Engineer: The target is a nucleotidyltransferase domain-containing protein from a Leptospiraceae bacterium: MIIQEIQNIIYKKQDEIQILCQKYHIESLRIFGSAIRKDFTMNSDIDLLVEFKKEKIPGFIGFIKIQNEISKIFERHVDLNTPEDLHDFFKEKVNKEAERIYVAA

The starting binder is a nanobody, numbered sequentially along its chain: DVQLVESGGGVVQPGGSLRLSCVASGYSIRFHSHGWYRQAPGKEREKVAHIKVTGKTRYADSAKGRFTISRDESKNTVYLQMNSLRPEDTAAYYCRAWELSTGKSYWGQGTLVTVSS

Folding the sequences together gives this model.
């Protein structure tokens, strides 16, 4: 369950998140980590798992740009992760805890 | 052709240190994410640490505070510094690289670490 502070930001910035996800061809965006497990602090990153639409995965520069733009929306550093970043061992744990904040229509 | 070659494994006593190296060829490590994985006999392979293309690092709970992943772009090499080694760290250690855009990943052949008195 997403902590209240972060849930308030998602609620307030819902349109900006949707516009960004559409612009960059994002299929789904999920939140995991400390924002879910209630060990979130003022210095915590927001951990996001991004899945892009098929054949729309950005290159290195584009990925950094997306991470920076999402970080501006959340007003704090976002650690943006792909499924490959999480590999099977971490991926299983994240899939059990992650909560969806955007899915393409 | 992409190749990853690990080195630096060996036999060490509990409490000792080793630095593993993963020399990459066929690509620049600047544009890939990298991880160190290990597999003890009879156990599943597990991620120990990674350094993402962004430079962000993450560690398994068993490695936190003892292991440090880093990279040196000038040598096209990824490192795992392992301190305060324990018998439980005995395993084959593998370097992995993965591309952001394609999802392709590459593995080295492994280097053996044995921690025993």
């Amino acid at each position: 369950m997403i902590i209240q502070e972060i849930q308030n930001i998602i609620y307030k910035k819902q349109d900006e998140i949707q516009i960004l996800c559409q612009k960059y061809h994002i299929e789904s965006l999920r939140i995991f980590g400390s924002a879910i497990r209630k060990d979130f602090t003022m210095n915590s990153d927001i951990d996001l798992l991004v899945e892009f639409k098929k054949e729309k995965i950005p290159g290195f520069i584009g990925f950094i740009k997306i991470q920076n733009e999402i970080s501006k929306i959340f007003e704090r550093h976002v650690d943006l992760n792909t499924p490959e970043d999480l590999h099977d061992f971490f991926k299983e744990k994240v899939n059990k805890e992650a909560e969806r904040i955007y899915v393409a229509a | 052709d992409v190749q990853l070659v690990e080195s630096g494994g060996g036999v060490v006593q509990p409490g000792g240190s080793l630095r593993l190296s993963c020399v990459a060829s066929g690509y620049s490590i600047r544009f890939h994410s990298h991880g160190w994985y290990r597999q003890a006999p009879g156990k599943e392979r597990e991620k120990v640490a990674h350094i993402k293309v962004t430079g962000k690092t993450r560690y398994a709970d068993s490695a936190k505070g003892r292991f440090t992943i880093s990279r040196d772009e000038s040598k096209n090499t990824v490192y795992l510094q392992m301190n305060s080694l324990r018998p439980e760290d005995t395993a084959a250690y593998y370097c992995r690289a993965w591309e952001l855009s394609t999802g392709k990943s590459y593995w080295g052949q492994g280097t053996l670490v044995t921690v025993s008195s």

What does the site look like?

Analyst: The target offers a hydrophobic patch around Ile57, Phe60 and Phe63, an acidic stretch including Asp79, Glu84 and Asp85, and more aromatics at Phe89 and Phe90. All structures and binding outcomes here are computed, and none has been measured.

Engineer: Start with Lys52His in CDR2. The lysine forms a salt bridge with target Asp79, hydrogen-bonds to Asn81 and the Leu80 backbone, and rests against Asp85. Does this candidate lose affinity?

Analyst: Yes, the predicted loss is large, and the binder can no longer be placed reliably. A short, rigid, mostly neutral ring probably fits poorly where a flexible chain reached in. The starting design remains the running best.

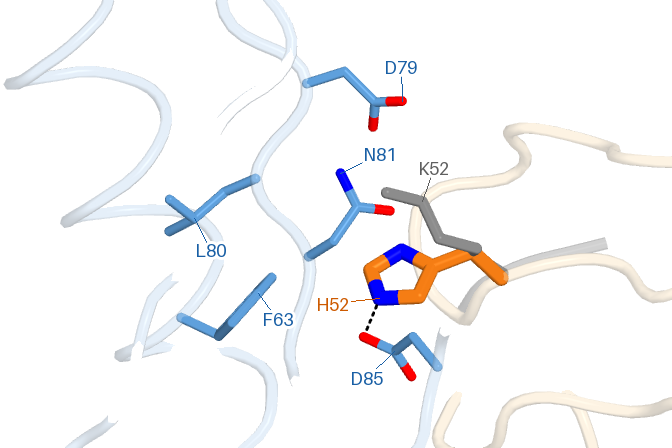
Lys52His near target Asp79, Leu80, Asn81 and Asp85, with the old side chain gray, the new one orange and target residues blue. The close-ups each come from a single predicted structure, whose polar contacts are dashed; the text goes by what most predictions agree on, which may be fewer bonds.

Engineer: CDR3's Leu100 lies against target Gly59 and Phe63. What is the expected outcome of Leu100Met?

Analyst: Probably unchanged binding, so leucine stays. Methionine keeps target Phe63 and trades Gly59 for Ile57, while binder Thr54 loses Phe63. Either hydrophobic chain seems to suit this patch.

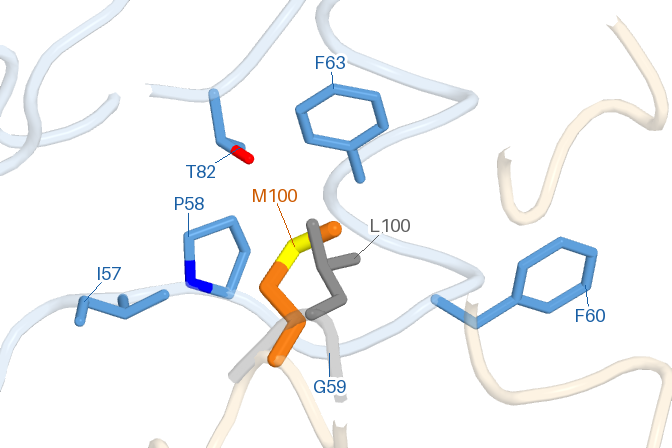
Leu100Met beside target Ile57, Gly59 and Phe63.

Engineer: Ser33Tyr+Leu100Phe changes that leucine along with a CDR1 serine that grazes target Asp85. Is binding preserved, improved or reduced?

Analyst: Reduced, in the prediction, and no dependable pose emerges. Two added rings may crowd the interface, but neither can be blamed individually. Both are dropped.

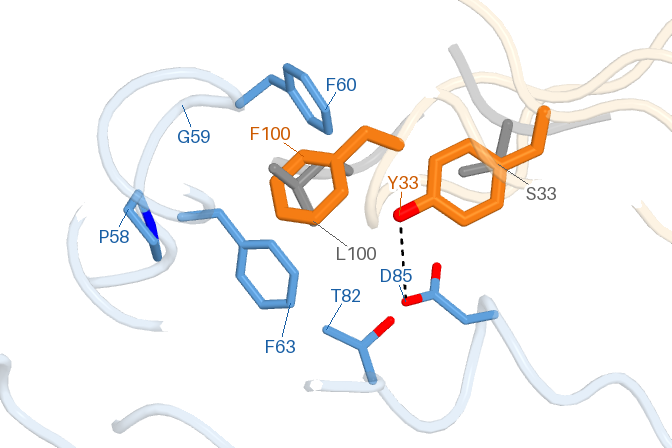
Ser33Tyr+Leu100Phe with target Gly59, Phe63 and Asp85.

Engineer: Val53 in CDR2 sits against target Phe60. Real talk, is Val53Leu bad news?

Analyst: No, it's neutral news in the model, and valine stays. Leucine still meets target Phe60. Binder His50 picks up Asp85 while Thr54 loses Phe63 and Ile64, so the gains and losses may cancel.

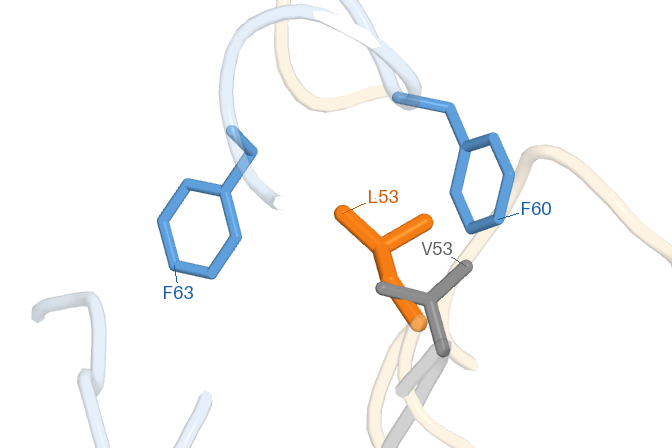
Val53Leu beside target Phe60 and Phe63.

Engineer: Gly103 in CDR3 only brushes target Glu84. Does Gly103Gln cost affinity?

Analyst: No, it gains predicted affinity and becomes the running best. Glutamine reaches target Ile57, plausibly adding packing that glycine cannot supply. Binder Tyr37 and His50 gain hydrogen bonds to Asp88 and Asp85 respectively, though Lys47 loses its bond to the Asp85 backbone and Thr54 loses its packing.

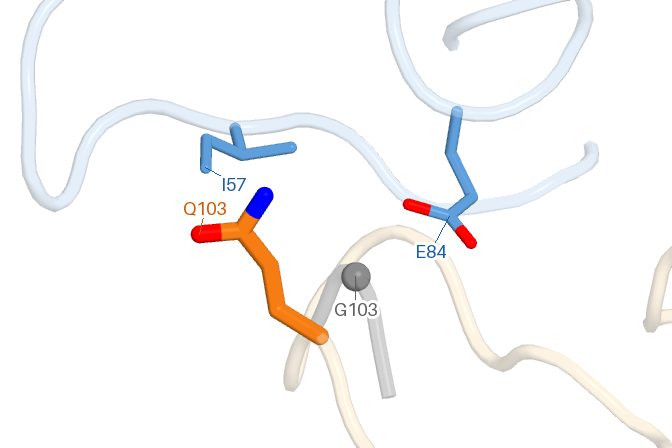
Gly103Gln with target Ile57 and Glu84.

Engineer: In this design, CDR2's Arg58 pairs with target Asp79, hydrogen-bonds to Asn81 and lies across Phe89 and Phe90. What should we expect from Arg58Gly?

Analyst: Probably diminished binding, so arginine stays. Glycine hardly reaches target Phe89, and binder His50 and Lys52 also lose contacts. Binder Thr54 and Trp98 regain some, apparently too little to replace a side chain spanning polar and aromatic surfaces.

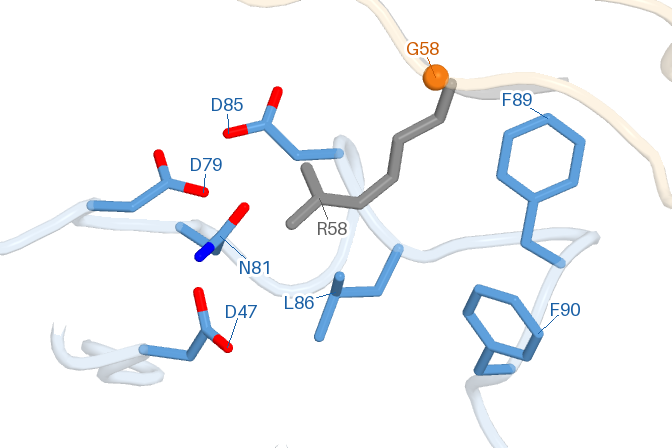
Arg58Gly among target Asp79, Asn81, Phe89 and Phe90.

Engineer: Lys52Gln replaces the lysine that touches target Asp79, Leu80, Asn81 and Asp85. Is binding preserved, improved or reduced?

Analyst: Preserved, as modelled, though the swap isn't adopted. Glutamine keeps only the packing against target Asp85. Binder Arg58 loses its Asp79 salt bridge but meets Leu86, and Lys56 pairs with Asp47. Charge at 52 therefore seems dispensable here, and flexibility may explain why glutamine fares better than histidine.

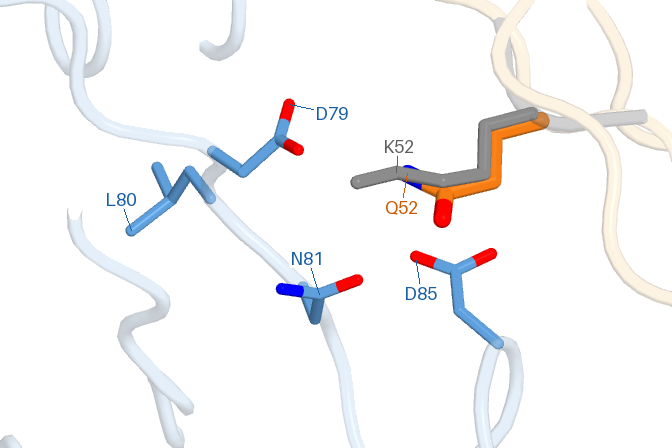
Lys52Gln near target Asp79, Leu80, Asn81 and Asp85.

Engineer: Is Arg58Lys bad news, given the arginine's hold on target Asp79, Asn81, Phe89 and Phe90?

Analyst: No, the prediction is neutral, and the running best stands. Lysine gives up the polar bonds but lies along target Leu86 and Phe89. Covering that hydrophobic surface may matter more than the salt bridge.

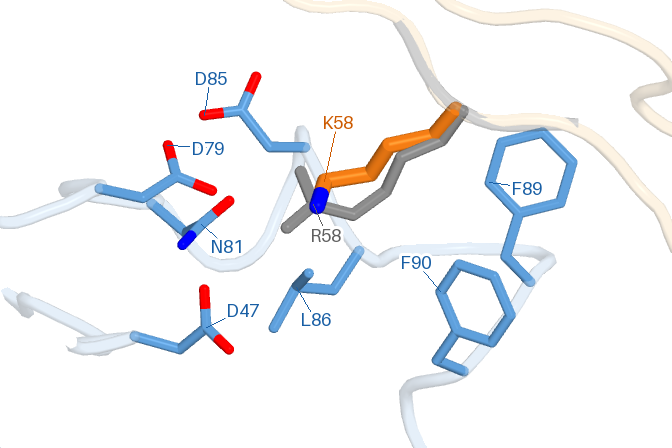
Arg58Lys with target Asp79, Leu86, Phe89 and Phe90.

Engineer: Thr54Ser+Arg58Ser changes the same arginine and a CDR2 threonine that now just skims target Ile64 and Gln67. Does it lose affinity?

Analyst: Yes, predicted affinity falls, and the pair is discarded. Binder Ser54 makes no lasting contact, Ser58 touches only target Phe89, and Tyr37 and Lys52 each lose a hydrogen bond. That fits a need for a long side chain at 58, although the swap at 54 may contribute.

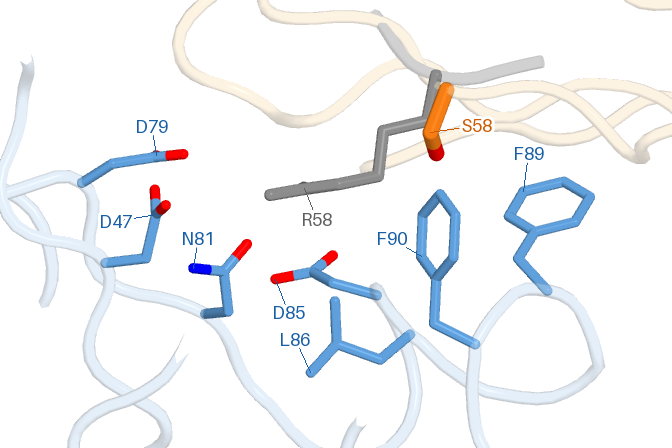
Arg58Ser near target Asp79, Asn81, Phe89 and Phe90.

Engineer: Tyr59 in CDR2 makes glancing contact with target Phe89. What is the expected outcome of Tyr59Leu?

Analyst: Probably unchanged binding, so tyrosine remains. Leucine is just as peripheral to target Phe89, which suggests the position contributes little.

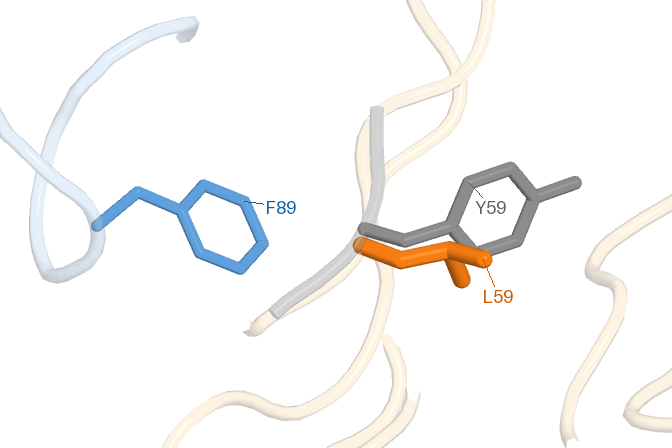
Tyr59Leu beside target Phe89.

Engineer: Thr57, also in CDR2, has no consistent contact with the target. Is binding preserved, improved or reduced after Thr57Ile?

Analyst: Preserved, by the prediction, and the swap is left out. Isoleucine finds no partner either, which likely explains it. Small gains at binder Lys47 and Thr54 accompany the loss of Arg58's bond to target Asn81.

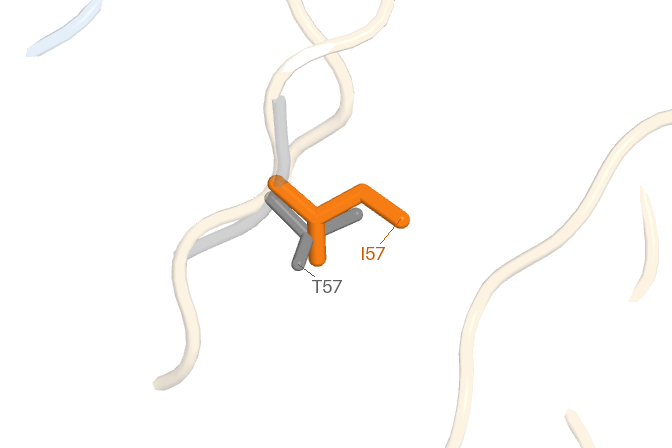
Thr57Ile, with no target residue close enough to draw.

Engineer: CDR1's Phe31 rests on target Phe60. Real talk, is Phe31Glu bad news?

Analyst: No, good news: predicted binding rises, making this the running best. Glutamate still lies against target Phe60. Binder Lys47 shifts from Asp88 and Phe89 to His87, and Tyr37 loses its bond to Asp88. These contacts don't explain the gain.

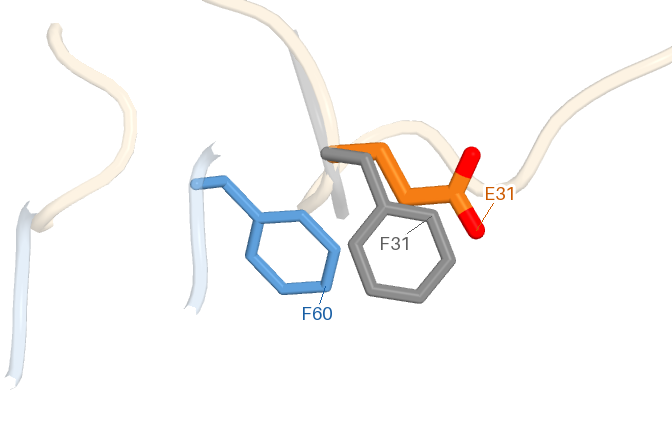
Phe31Glu beside target Phe60.

Engineer: Now Arg30Ile+Arg58Tyr. Arg30 in CDR1 grazes target Phe60, while Arg58 engages Asp79, Asn81 and Phe90. Does the pair lose affinity?

Analyst: No, it gains in the model, and both swaps join the running best. Binder Ile30 nestles against target Phe60. Tyr58 hydrogen-bonds to Asp79 and Asn81 while covering Leu86, Phe89 and Phe90, and Lys47 returns to Asp88 and Phe89, now with a salt bridge. A ring tipped with a hydroxyl plausibly suits that mixed surface, but the credit can't be divided between the swaps.

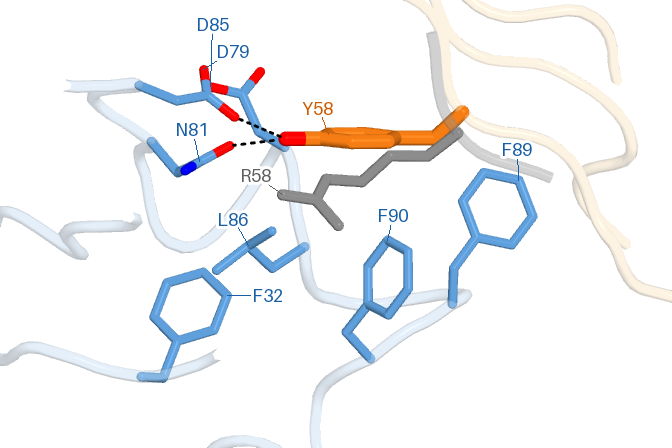
Arg58Tyr among target Asp79, Asn81, Leu86, Phe89 and Phe90.

Engineer: Ile30Thr+Lys52Gln alters that isoleucine on target Phe60 and the lysine at Asp79, Leu80, Asn81 and Asp85. What outcome is expected?

Analyst: Probably diminished binding, so neither is kept. Binder Thr30 scarcely meets target Phe60. Gln52 hydrogen-bonds to Asp85 and the Leu80 backbone, but Tyr58 loses its bond to Asp79 and Lys47 its salt bridge. Glutamine was tolerated earlier, which points toward the threonine, though lysine may matter more now that 58 is uncharged.

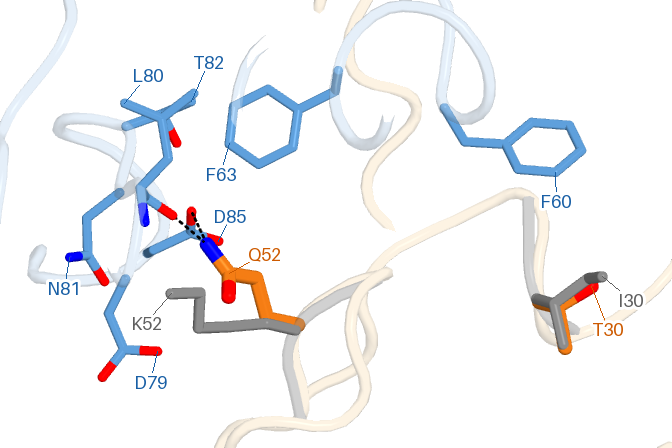
Ile30Thr+Lys52Gln with target Phe60, Asp79, Leu80 and Asp85.

Engineer: In CDR3, Trp98 leans on target Glu84 and Gln103 on Ile57. Is binding preserved, improved or reduced with Trp98Tyr+Gln103Ile?

Analyst: Sharply reduced, according to the prediction, and both are rejected. Each new residue keeps its partner, binder Leu100 loses target Pro58, and His50 gains Phe89. Such modest shifts don't account for the drop, and either swap could be responsible.

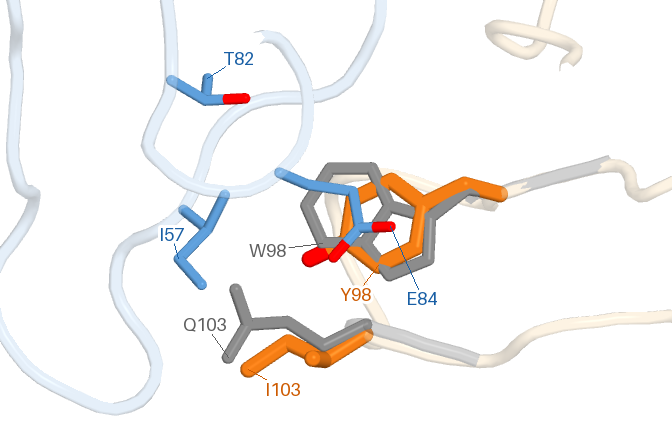
Trp98Tyr+Gln103Ile with target Ile57 and Glu84.

Engineer: Val53 now touches both target Phe60 and Phe63. Is Val53Leu bad news in this setting?

Analyst: No, the computed result is neutral again, and valine stays. Leucine meets the same rings, so its extra carbon seems to add nothing.

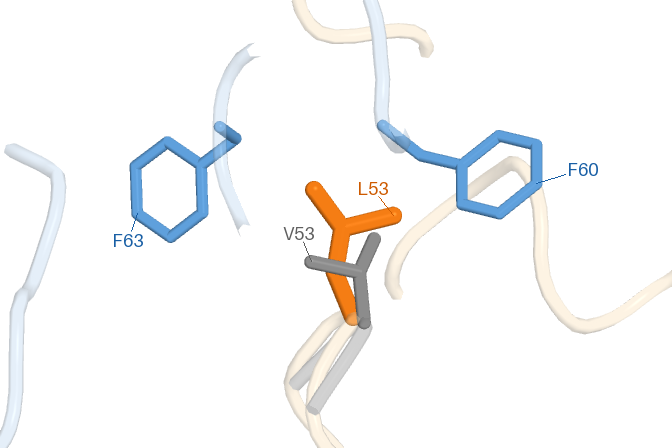
Val53Leu against target Phe60 and Phe63.

Engineer: Ser33 still only brushes target Asp85. Does Ser33Arg lose affinity?

Analyst: Yes, predicted affinity drops steeply, leaving no trustworthy pose, and serine stays. A positive charge might seem to suit the nearby target Glu84 and Asp85, but there is probably no room for arginine.

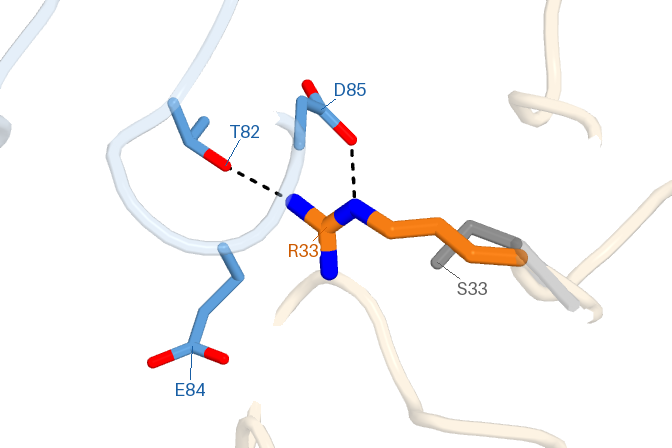
Ser33Arg near target Thr82, Glu84 and Asp85.

Engineer: And the expected outcome of Ser33Ile, replacing the same serine at the edge of target Asp85?

Analyst: Probably much weaker binding, so it too is dropped. Isoleucine hardly touches target Asp85, while binder His50 loses its hydrogen bond there, Lys47 its salt bridge to Asp88, and Val53 its contact with Phe63. Every larger residue tried at 33 came with a loss, suggesting that bulk disturbs how the binder sits.

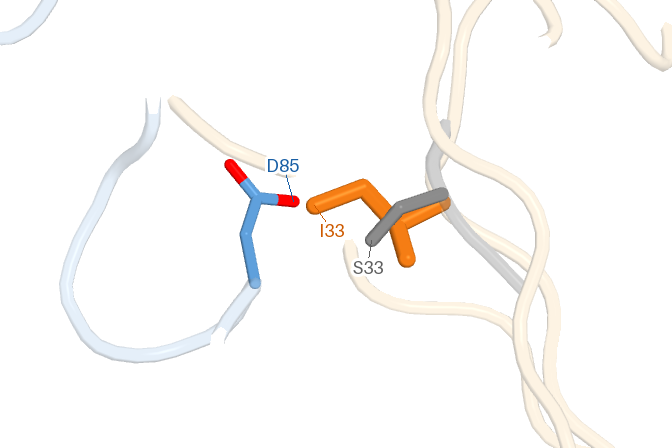
Ser33Ile beside target Asp85.

Engineer: Which design comes out best overall?

Analyst: The one carrying Arg30Ile+Phe31Glu+Arg58Tyr+Gly103Gln. It has a confidently modelled interface and is predicted to bind far better than the start: DVQLVESGGGVVQPGGSLRLSCVASGYSIIEHSHGWYRQAPGKEREKVAHIKVTGKTYYADSAKGRFTISRDESKNTVYLQMNSLRPEDTAAYYCRAWELSTQKSYWGQGTLVTVSS

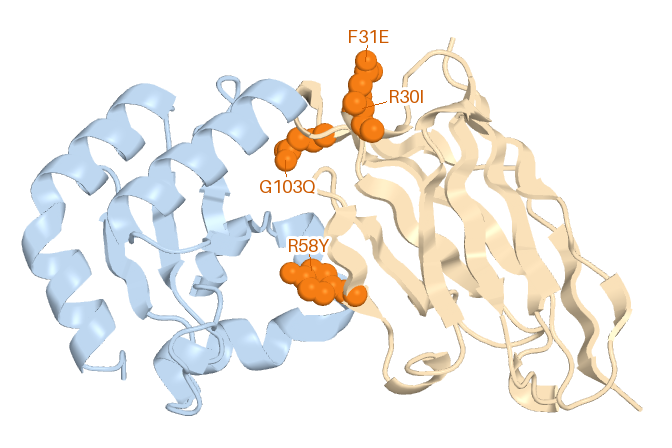
The whole final complex, with the target pale blue, the binder pale orange and side chains that differ from the start as orange spheres.

Engineer: So what does this target want from a binder?

Analyst: The predictions favor covering both hydrophobic patches while meeting the acids between them. Binder Ile30, Val53 and Leu100 cover the patch from target Ile57 to Phe63, with leucine at 53 or methionine at 100 serving equally. Gln103 extends that coverage, and Glu31 beats phenylalanine for unclear reasons. Position 58 needs a substantial side chain reaching target Phe89 and its neighbors, and tyrosine also bonds to Asp79 and Asn81.

Along the acidic stretch, binder Lys52 and Lys56 pair with target Asp79, His50 bonds to Asp85, Arg96 and Trp98 meet Glu84, and Lys47 pairs with Asp88, though of these only position 52 was varied alone. The predictions argue against bulk at 33, histidine at 52, very small residues at 58, and the pairs Ile30Thr+Lys52Gln and Trp98Tyr+Gln103Ile. The swaps at 57 and 59 offer no predicted gain.